# Side-chain requirements of a nanobody modelled against a HicB-like antitoxin

The starting design is a 122-residue nanobody that sits mainly against a helix of its target, a bacterial HicB-like antitoxin domain-containing protein. All structures and binding effects described here come from computation rather than experiment.

Target sequence: MNPKYEIILYWSEDDQAFVAEVPELPGCMAHGDSQASALASVNEAIALWIATAEELGRSVPTPKGRRLAYA

Starting nanobody: DVQLVESGGGLVQPGGSLRLSCAASGFSLGDYVGGWFRQAPGKEREFIGAINPSGDTTFYAVSEKGRFTISRDNSKNTLYLQMNSLRPEDTAVYYCAAAEMFSGNADDYDYWGQGTLVTVSS

Modelled complex:
Amino acid sequence: MNPKYEIILYWSEDDQAFVAEVPELPGCMAHGDSQASALASVNEAIALWIATAEELGRSVPTPKGRRLAYA
Amino acid sequence: DVQLVESGGGLVQPGGSLRLSCAASGFSLGDYVGGWFRQAPGKEREFIGAINPSGDTTFYAVSEKGRFTISRDNSKNTLYLQMNSLRPEDTAVYYCAAAEMFSGNADDYDYWGQGTLVTVSS
Repeated sequence: MNPKYEIILYWSEDDQAFVAEVPELPGCMAHGDSQASALASVNEAIALWIATAEELGRSVPTPKGRRLAYA
Repeated sequence: DVQLVESGGGLVQPGGSLRLSCAASGFSLGDYVGGWFRQAPGKEREFIGAINPSGDTTFYAVSEKGRFTISRDNSKNTLYLQMNSLRPEDTAVYYCAAAEMFSGNADDYDYWGQGTLVTVSS
């Protein structure tokens, strides 16, 4: 159950944690004390995001594959 | 009149358990994602976890897995946070919140309770 969305990993000084964000699913994010744990956690967050969208009758974005990321 | 009200906070010994409740009035909580946050003194508000409107899917921050359980009872218009194996570092004001879609970001939640204090101290 790992849809093919882009995931952005970075360290957050404010949260003192690694952050995984899913730009294609607005608001979908997770924290972790390592890159690996943040990545694992965000996959669970994706499941909640999709379940919520389907339950409310809202569209689930199709993963767009490779995207340009510019810092 | 839209309102979320937390209850169940208090003083508890390390290793103990508490169950927080969050009663909604003025709107149907069953149309919203339910979220729990906490804020320790001097720290930013921290996401604990969230539950979808029907209550069958949950997500927890990694640090809280295995100790905290989020549930809801839509017939009572109420969210719950069961906290087990409490530690002094769990001391914080605990907030419930509601949003139209899942987010781990506090800024995306539309409705907030005023918070209930949990103190874990020997």

Residues are numbered sequentially along each chain, not by an antibody scheme. CDR2 lies along the target helix from S41 to L56, hydrogen-bonding to E55, while CDR1 meets target T52. CDR3 covers target W49 and its neighbours and reaches the loop residues G27 and R58. Each candidate is built from, and compared with, the working design, meaning the best so far.

## 1. M101->T

In CDR3, M101 rests against target W49, T52, A53 and R58. Mutation to threonine is predicted to impair binding. The complex is not reliably modelled, but a short, branched side chain probably cannot span the same surface.

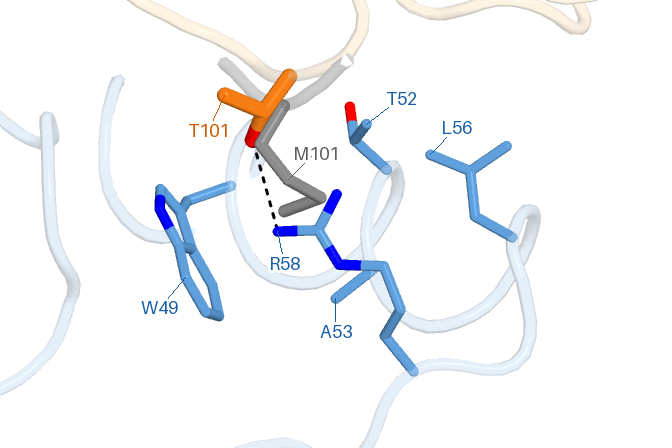
M101->T beside target W49, T52, A53, L56 and R58, with the old side chain gray, the new one orange and target residues blue. Here and below, any dashes link polar atoms that lie close in one sampled model; the text counts only contacts that most of the models share.

## 2. N52->Y, S54->N and F59->R

In CDR2, N52 touches target L48 and, like S54, hydrogen-bonds to target E55, while F59 covers target A30, S41, E44, A45 and L48. With all three mutated, predicted binding is much weaker. The new contacts are uncertain; lost hydrogen bonds and disturbed packing could both contribute.

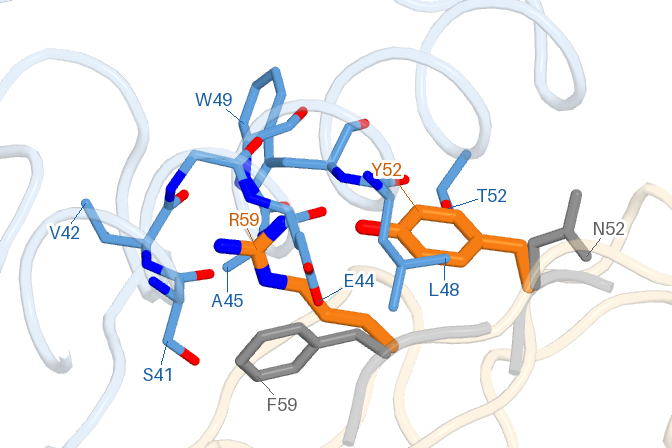
F59->R and N52->Y, overlaid on the earlier design's pose, near target S41, E44, A45, L48 and T52.

## 3. F59->D

Here the binder's ring over target A45 and L48 is replaced alone, by aspartate. Predicted affinity decreases. No dependable structure emerges, though losing nonpolar surface and adding an acid near target E44 are plausible costs.

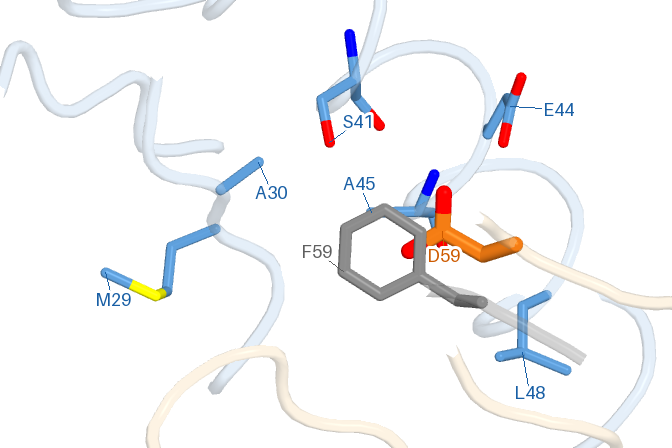
F59->D among target A30, S41, E44, A45 and L48.

## 4. F59->D, F102->N and N105->W

The same aspartate accompanies two CDR3 mutations: F102 contacts target C28, A45, L48 and W49, whereas N105 only grazes target M29. Predicted affinity is essentially unchanged, and the starting design is retained.

D59 sits against target E44, A45 and L48 despite the like charge of E44. N102 hydrogen-bonds to the backbone of target A45 and W49, and W105 spreads over target V19, E21, G27 and M29. Binder Y60 and V62 also gain contacts, with target E44 and S37 respectively. Together these gains may offset the aspartate's cost.

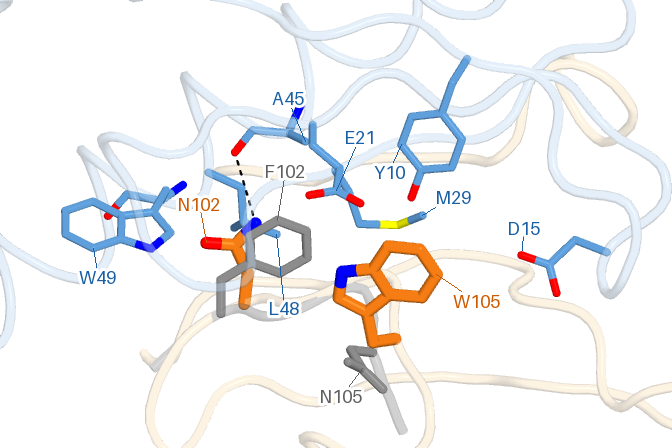
F102->N and N105->W with target residues including E21, M29, A45, L48 and W49.

## 5. T57->S, F59->Y and N105->D

Binder T57 leans on target L48 and A51, F59 shares the L48 contact, and N105 skims target M29. The combination is predicted to impair binding. Without a trustworthy pose, the lost methyl group, added hydroxyl and new charge all remain possible causes.

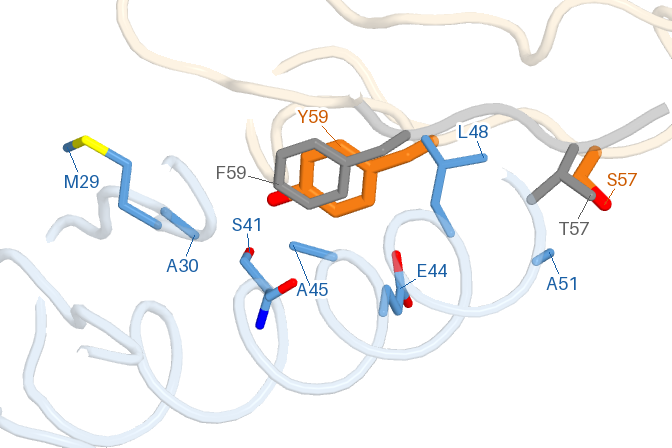
F59->Y and T57->S near target A30, E44, A45, L48 and A51.

## 6. S54->N, F59->K and E100->Q

These mutations affect the binder's serine bonded to target E55, its ring on target L48, and the CDR3 glutamate that forms a salt bridge with target R58. Predicted affinity is far lower. The geometry is unresolved, so the loss cannot be assigned to one mutation.

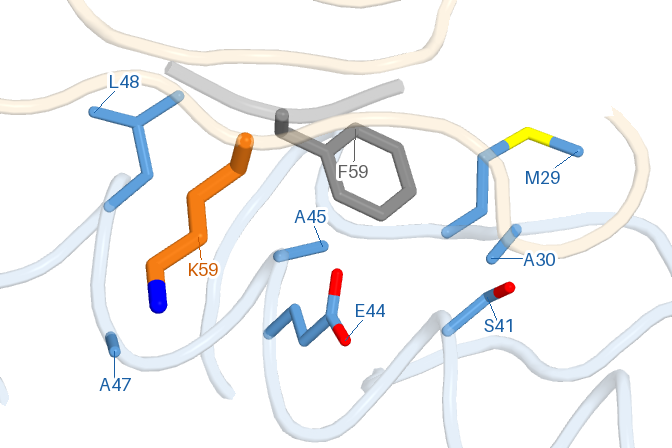
F59->K beside target A30, S41, E44, A45 and L48.

## 7. I51->R

I51, in CDR2, makes only marginal contact with target L48. With arginine here, predicted binding is weaker and the nanobody's placement is uncertain. This position usually faces the nanobody's core, so a charge may unsettle the loop's support.

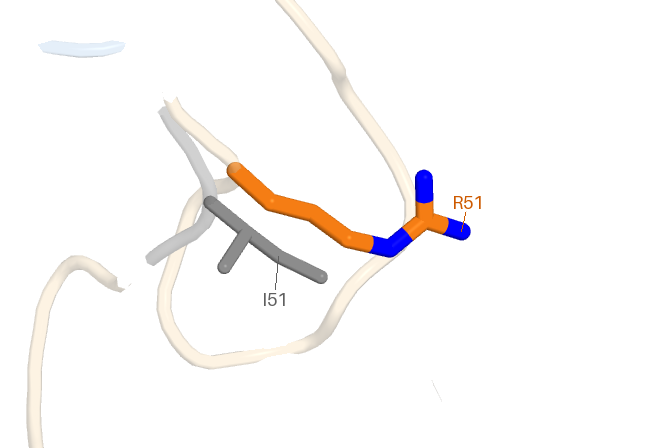
I51->R, with no target residue near enough to be drawn.

## 8. N52->I, P53->R and N105->R

Binder N52 hydrogen-bonds to target E55, P53 lies against target T52, E55 and L56, and N105 brushes target M29. Predicted affinity decreases. No reliable pose is available; isoleucine cannot make the asparagine's side-chain hydrogen bond, but that effect is not isolated.

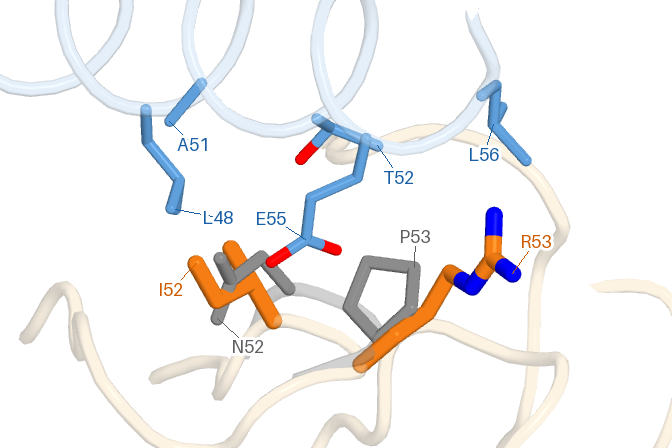
N52->I and P53->R facing target L48, A51, T52, E55 and L56.

## 9. P53->Q, A99->V and G104->V

Binder P53 sits at the end of the target helix, by E55 and L56. In CDR3, A99 has no persistent target contact, and G104 shares a backbone hydrogen bond with target G27. Predicted binding is much stronger, and this candidate becomes the working design.

Q53 touches target T52 and E55 and adds a hydrogen bond from its backbone to E55. V104 keeps the bond to target G27 and adds contact with M29, while V99 still has no lasting partner on the target. CDR3 shifts its contacts: M101 trades target R58 for L56, F102 trades target C28 for T52, and S103 eases off target G27. Removing proline frees a backbone NH, and the valines may add packing or steady the loop, but their individual shares are unknown.

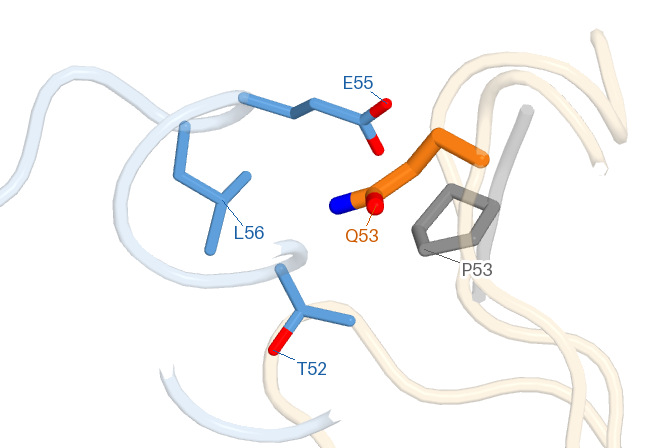
P53->Q beside target T52, E55 and L56.

## 10. S54->R

Binder S54 hydrogen-bonds to target E55 through both backbone and side chain. Arginine leaves predicted affinity about the same and is not adopted. It lies against E55 and forms a salt bridge, apparently an even exchange for the serine's bonds.

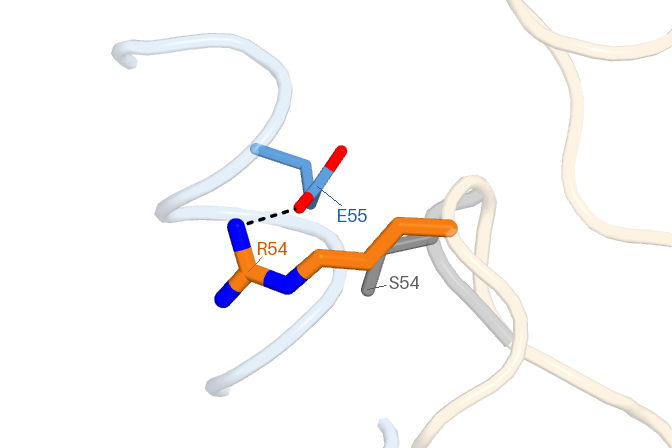
S54->R next to target E55.

## 11. Q53->R

Binder Q53 contacts target T52 and E55, bonding to the latter through its backbone. Arginine is predicted to improve binding and enters the working design. R53 keeps that bond and adds one to the backbone of target E55, possibly capping the helix end, where positive charge is generally favorable. The gain comes even though binder E100 loses its salt bridge with target R58.

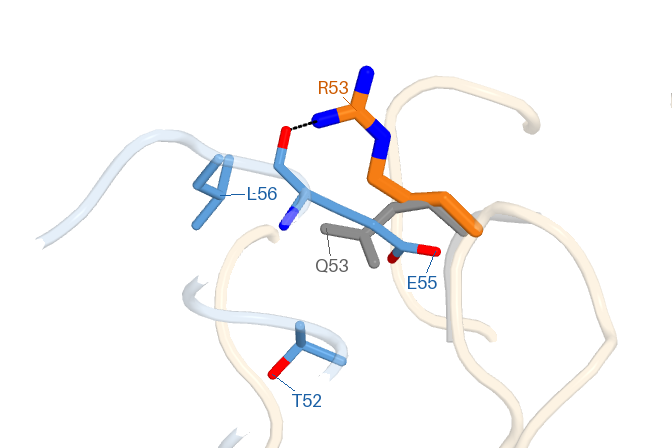
Q53->R with target T52, E55 and L56.

## 12. S54->K

The binder's serine, still bonded to target E55, now becomes lysine. Predicted binding is essentially unaltered, so serine stays. K54 retains only the backbone hydrogen bond, suggesting that the hydroxyl is dispensable.

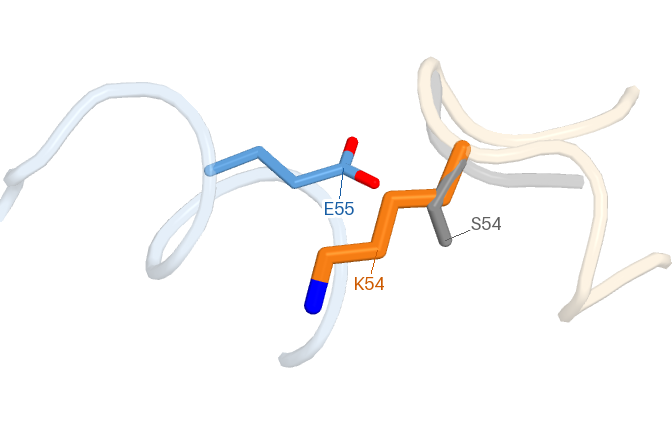
S54->K next to target E55.

## 13. F102->I

Binder F102 nestles among target A45, L48, W49 and T52. With isoleucine, predicted affinity decreases sharply. I102 keeps the other contacts but no longer reaches T52. Binder V104 loses its bond to target G27, and V62 its contact with target H31, although E100 pairs again with target R58. The broad ring probably both fills this site and positions CDR3.

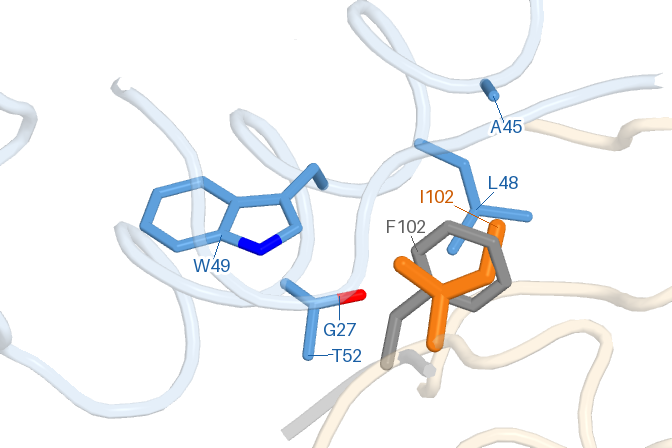
F102->I among target G27, A45, L48, W49 and T52.

## 14. M101->E

Binder M101 now spans target W49, T52, A53 and L56. Glutamate is predicted to impair binding severely. E101 touches target L56 and forms a salt bridge with R58, but leaves W49, T52 and A53. Binder R53 also exchanges its bond to the target E55 backbone for a salt bridge. These ion pairs appear to be poor compensation for the lost nonpolar packing.

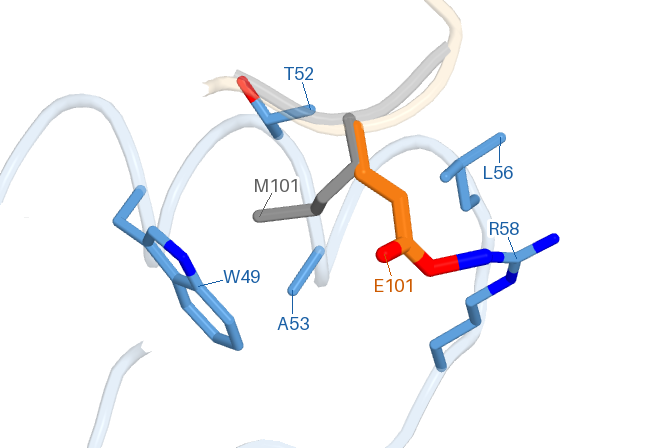
M101->E beside target W49, T52, A53, L56 and R58.

## 15. R53->P, S103->P and V104->S

Binder R53 hydrogen-bonds to target E55, S103 lightly meets target G27, and V104 engages target G27 and M29. Predicted binding is far weaker. P53 touches only target T52, P103 makes no sustained contact, and S104 bonds to the backbone of target M29 in place of the valine's interactions. Losing the anchors at both E55 and G27 is a likely explanation.

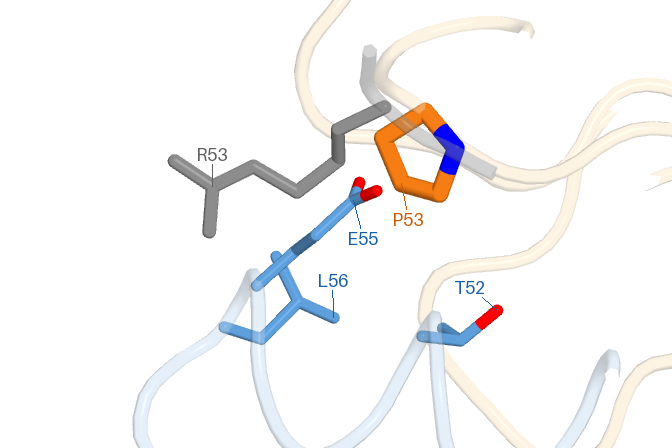
R53->P near target T52, E55 and L56.

## 16. V33->H

V33, in CDR1, rests on target T52. With histidine, predicted affinity is much lower. The resulting arrangement is uncertain, but a larger polar ring may not fit where valine does.

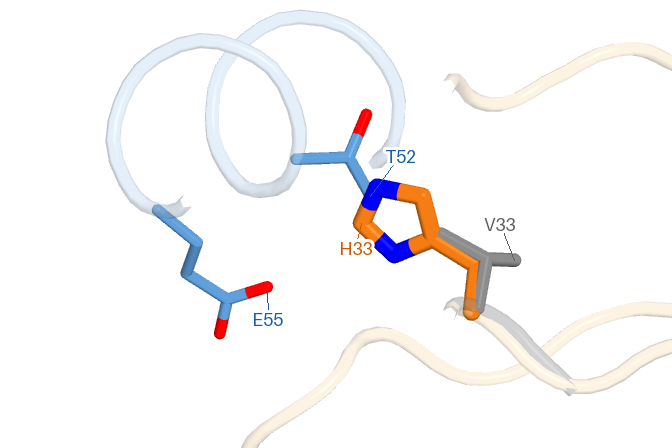
V33->H, overlaid on the earlier design's pose, with target T52 and E55.

## 17. A50->Y, R53->H and F102->M

Binder A50 just reaches target L48, R53 bonds to target E55, and F102 covers the helix around target W49. Together the mutations are predicted to impair binding greatly. No convincing complex is obtained, leaving crowding by tyrosine and loss of the arginine or phenylalanine contacts as possibilities.

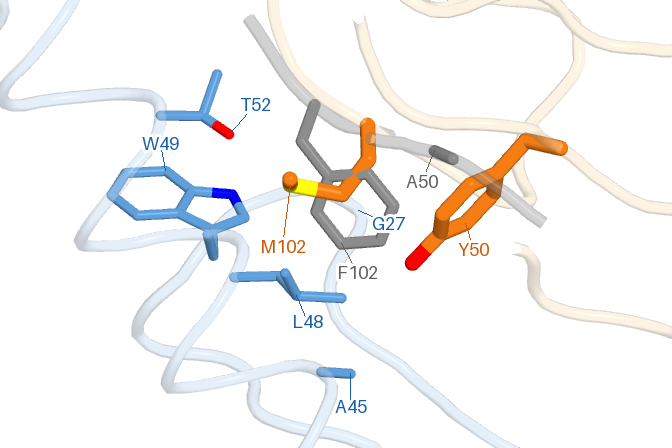
F102->M and A50->Y near target G27, A45, L48, W49 and T52.

## The final design and the target's preferences

The best design is candidate 11, which differs from the start by P53->R, A99->V and G104->V. Its predicted binding is much stronger than the starting design's, and its interface is modelled with moderate confidence.

Final sequence: DVQLVESGGGLVQPGGSLRLSCAASGFSLGDYVGGWFRQAPGKEREFIGAINRSGDTTFYAVSEKGRFTISRDNSKNTLYLQMNSLRPEDTAVYYCAAVEMFSVNADDYDYWGQGTLVTVSS

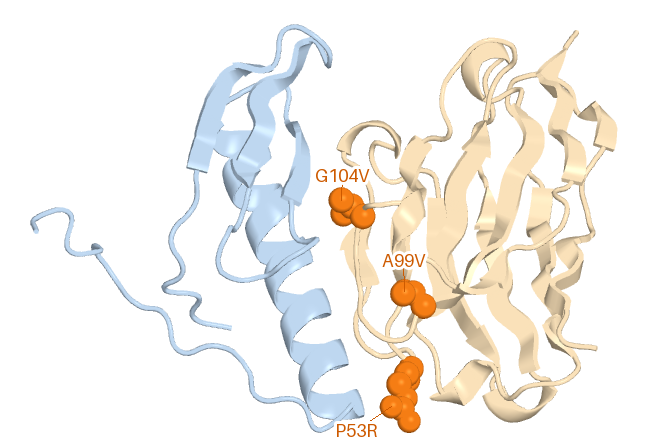
The final complex, with the target pale blue, the binder pale orange and side chains that differ from the start as orange spheres.

The predictions favor nonpolar coverage of the target helix from A45 to L56, supplied by phenylalanine at binder positions 59 and 102, a long, flexible methionine at 101 and a compact valine at 33. Replacing both phenylalanines is tolerated in a candidate that also carries W105, so other arrangements may be possible.

At the edges of this patch, the predictions favor hydrogen bonds to target E55, from binder N52 and from arginine at 53, along with a valine at 104 that meets target M29 while its backbone bonds to G27. Binder position 54 accepts serine, arginine or lysine, and the contribution of V99 remains unresolved.

The changes to avoid are proline at binder position 53, arginine at 51, histidine at 33, and smaller or charged replacements made singly in the nonpolar patch. Added salt bridges are not predicted to make up for lost packing on the helix.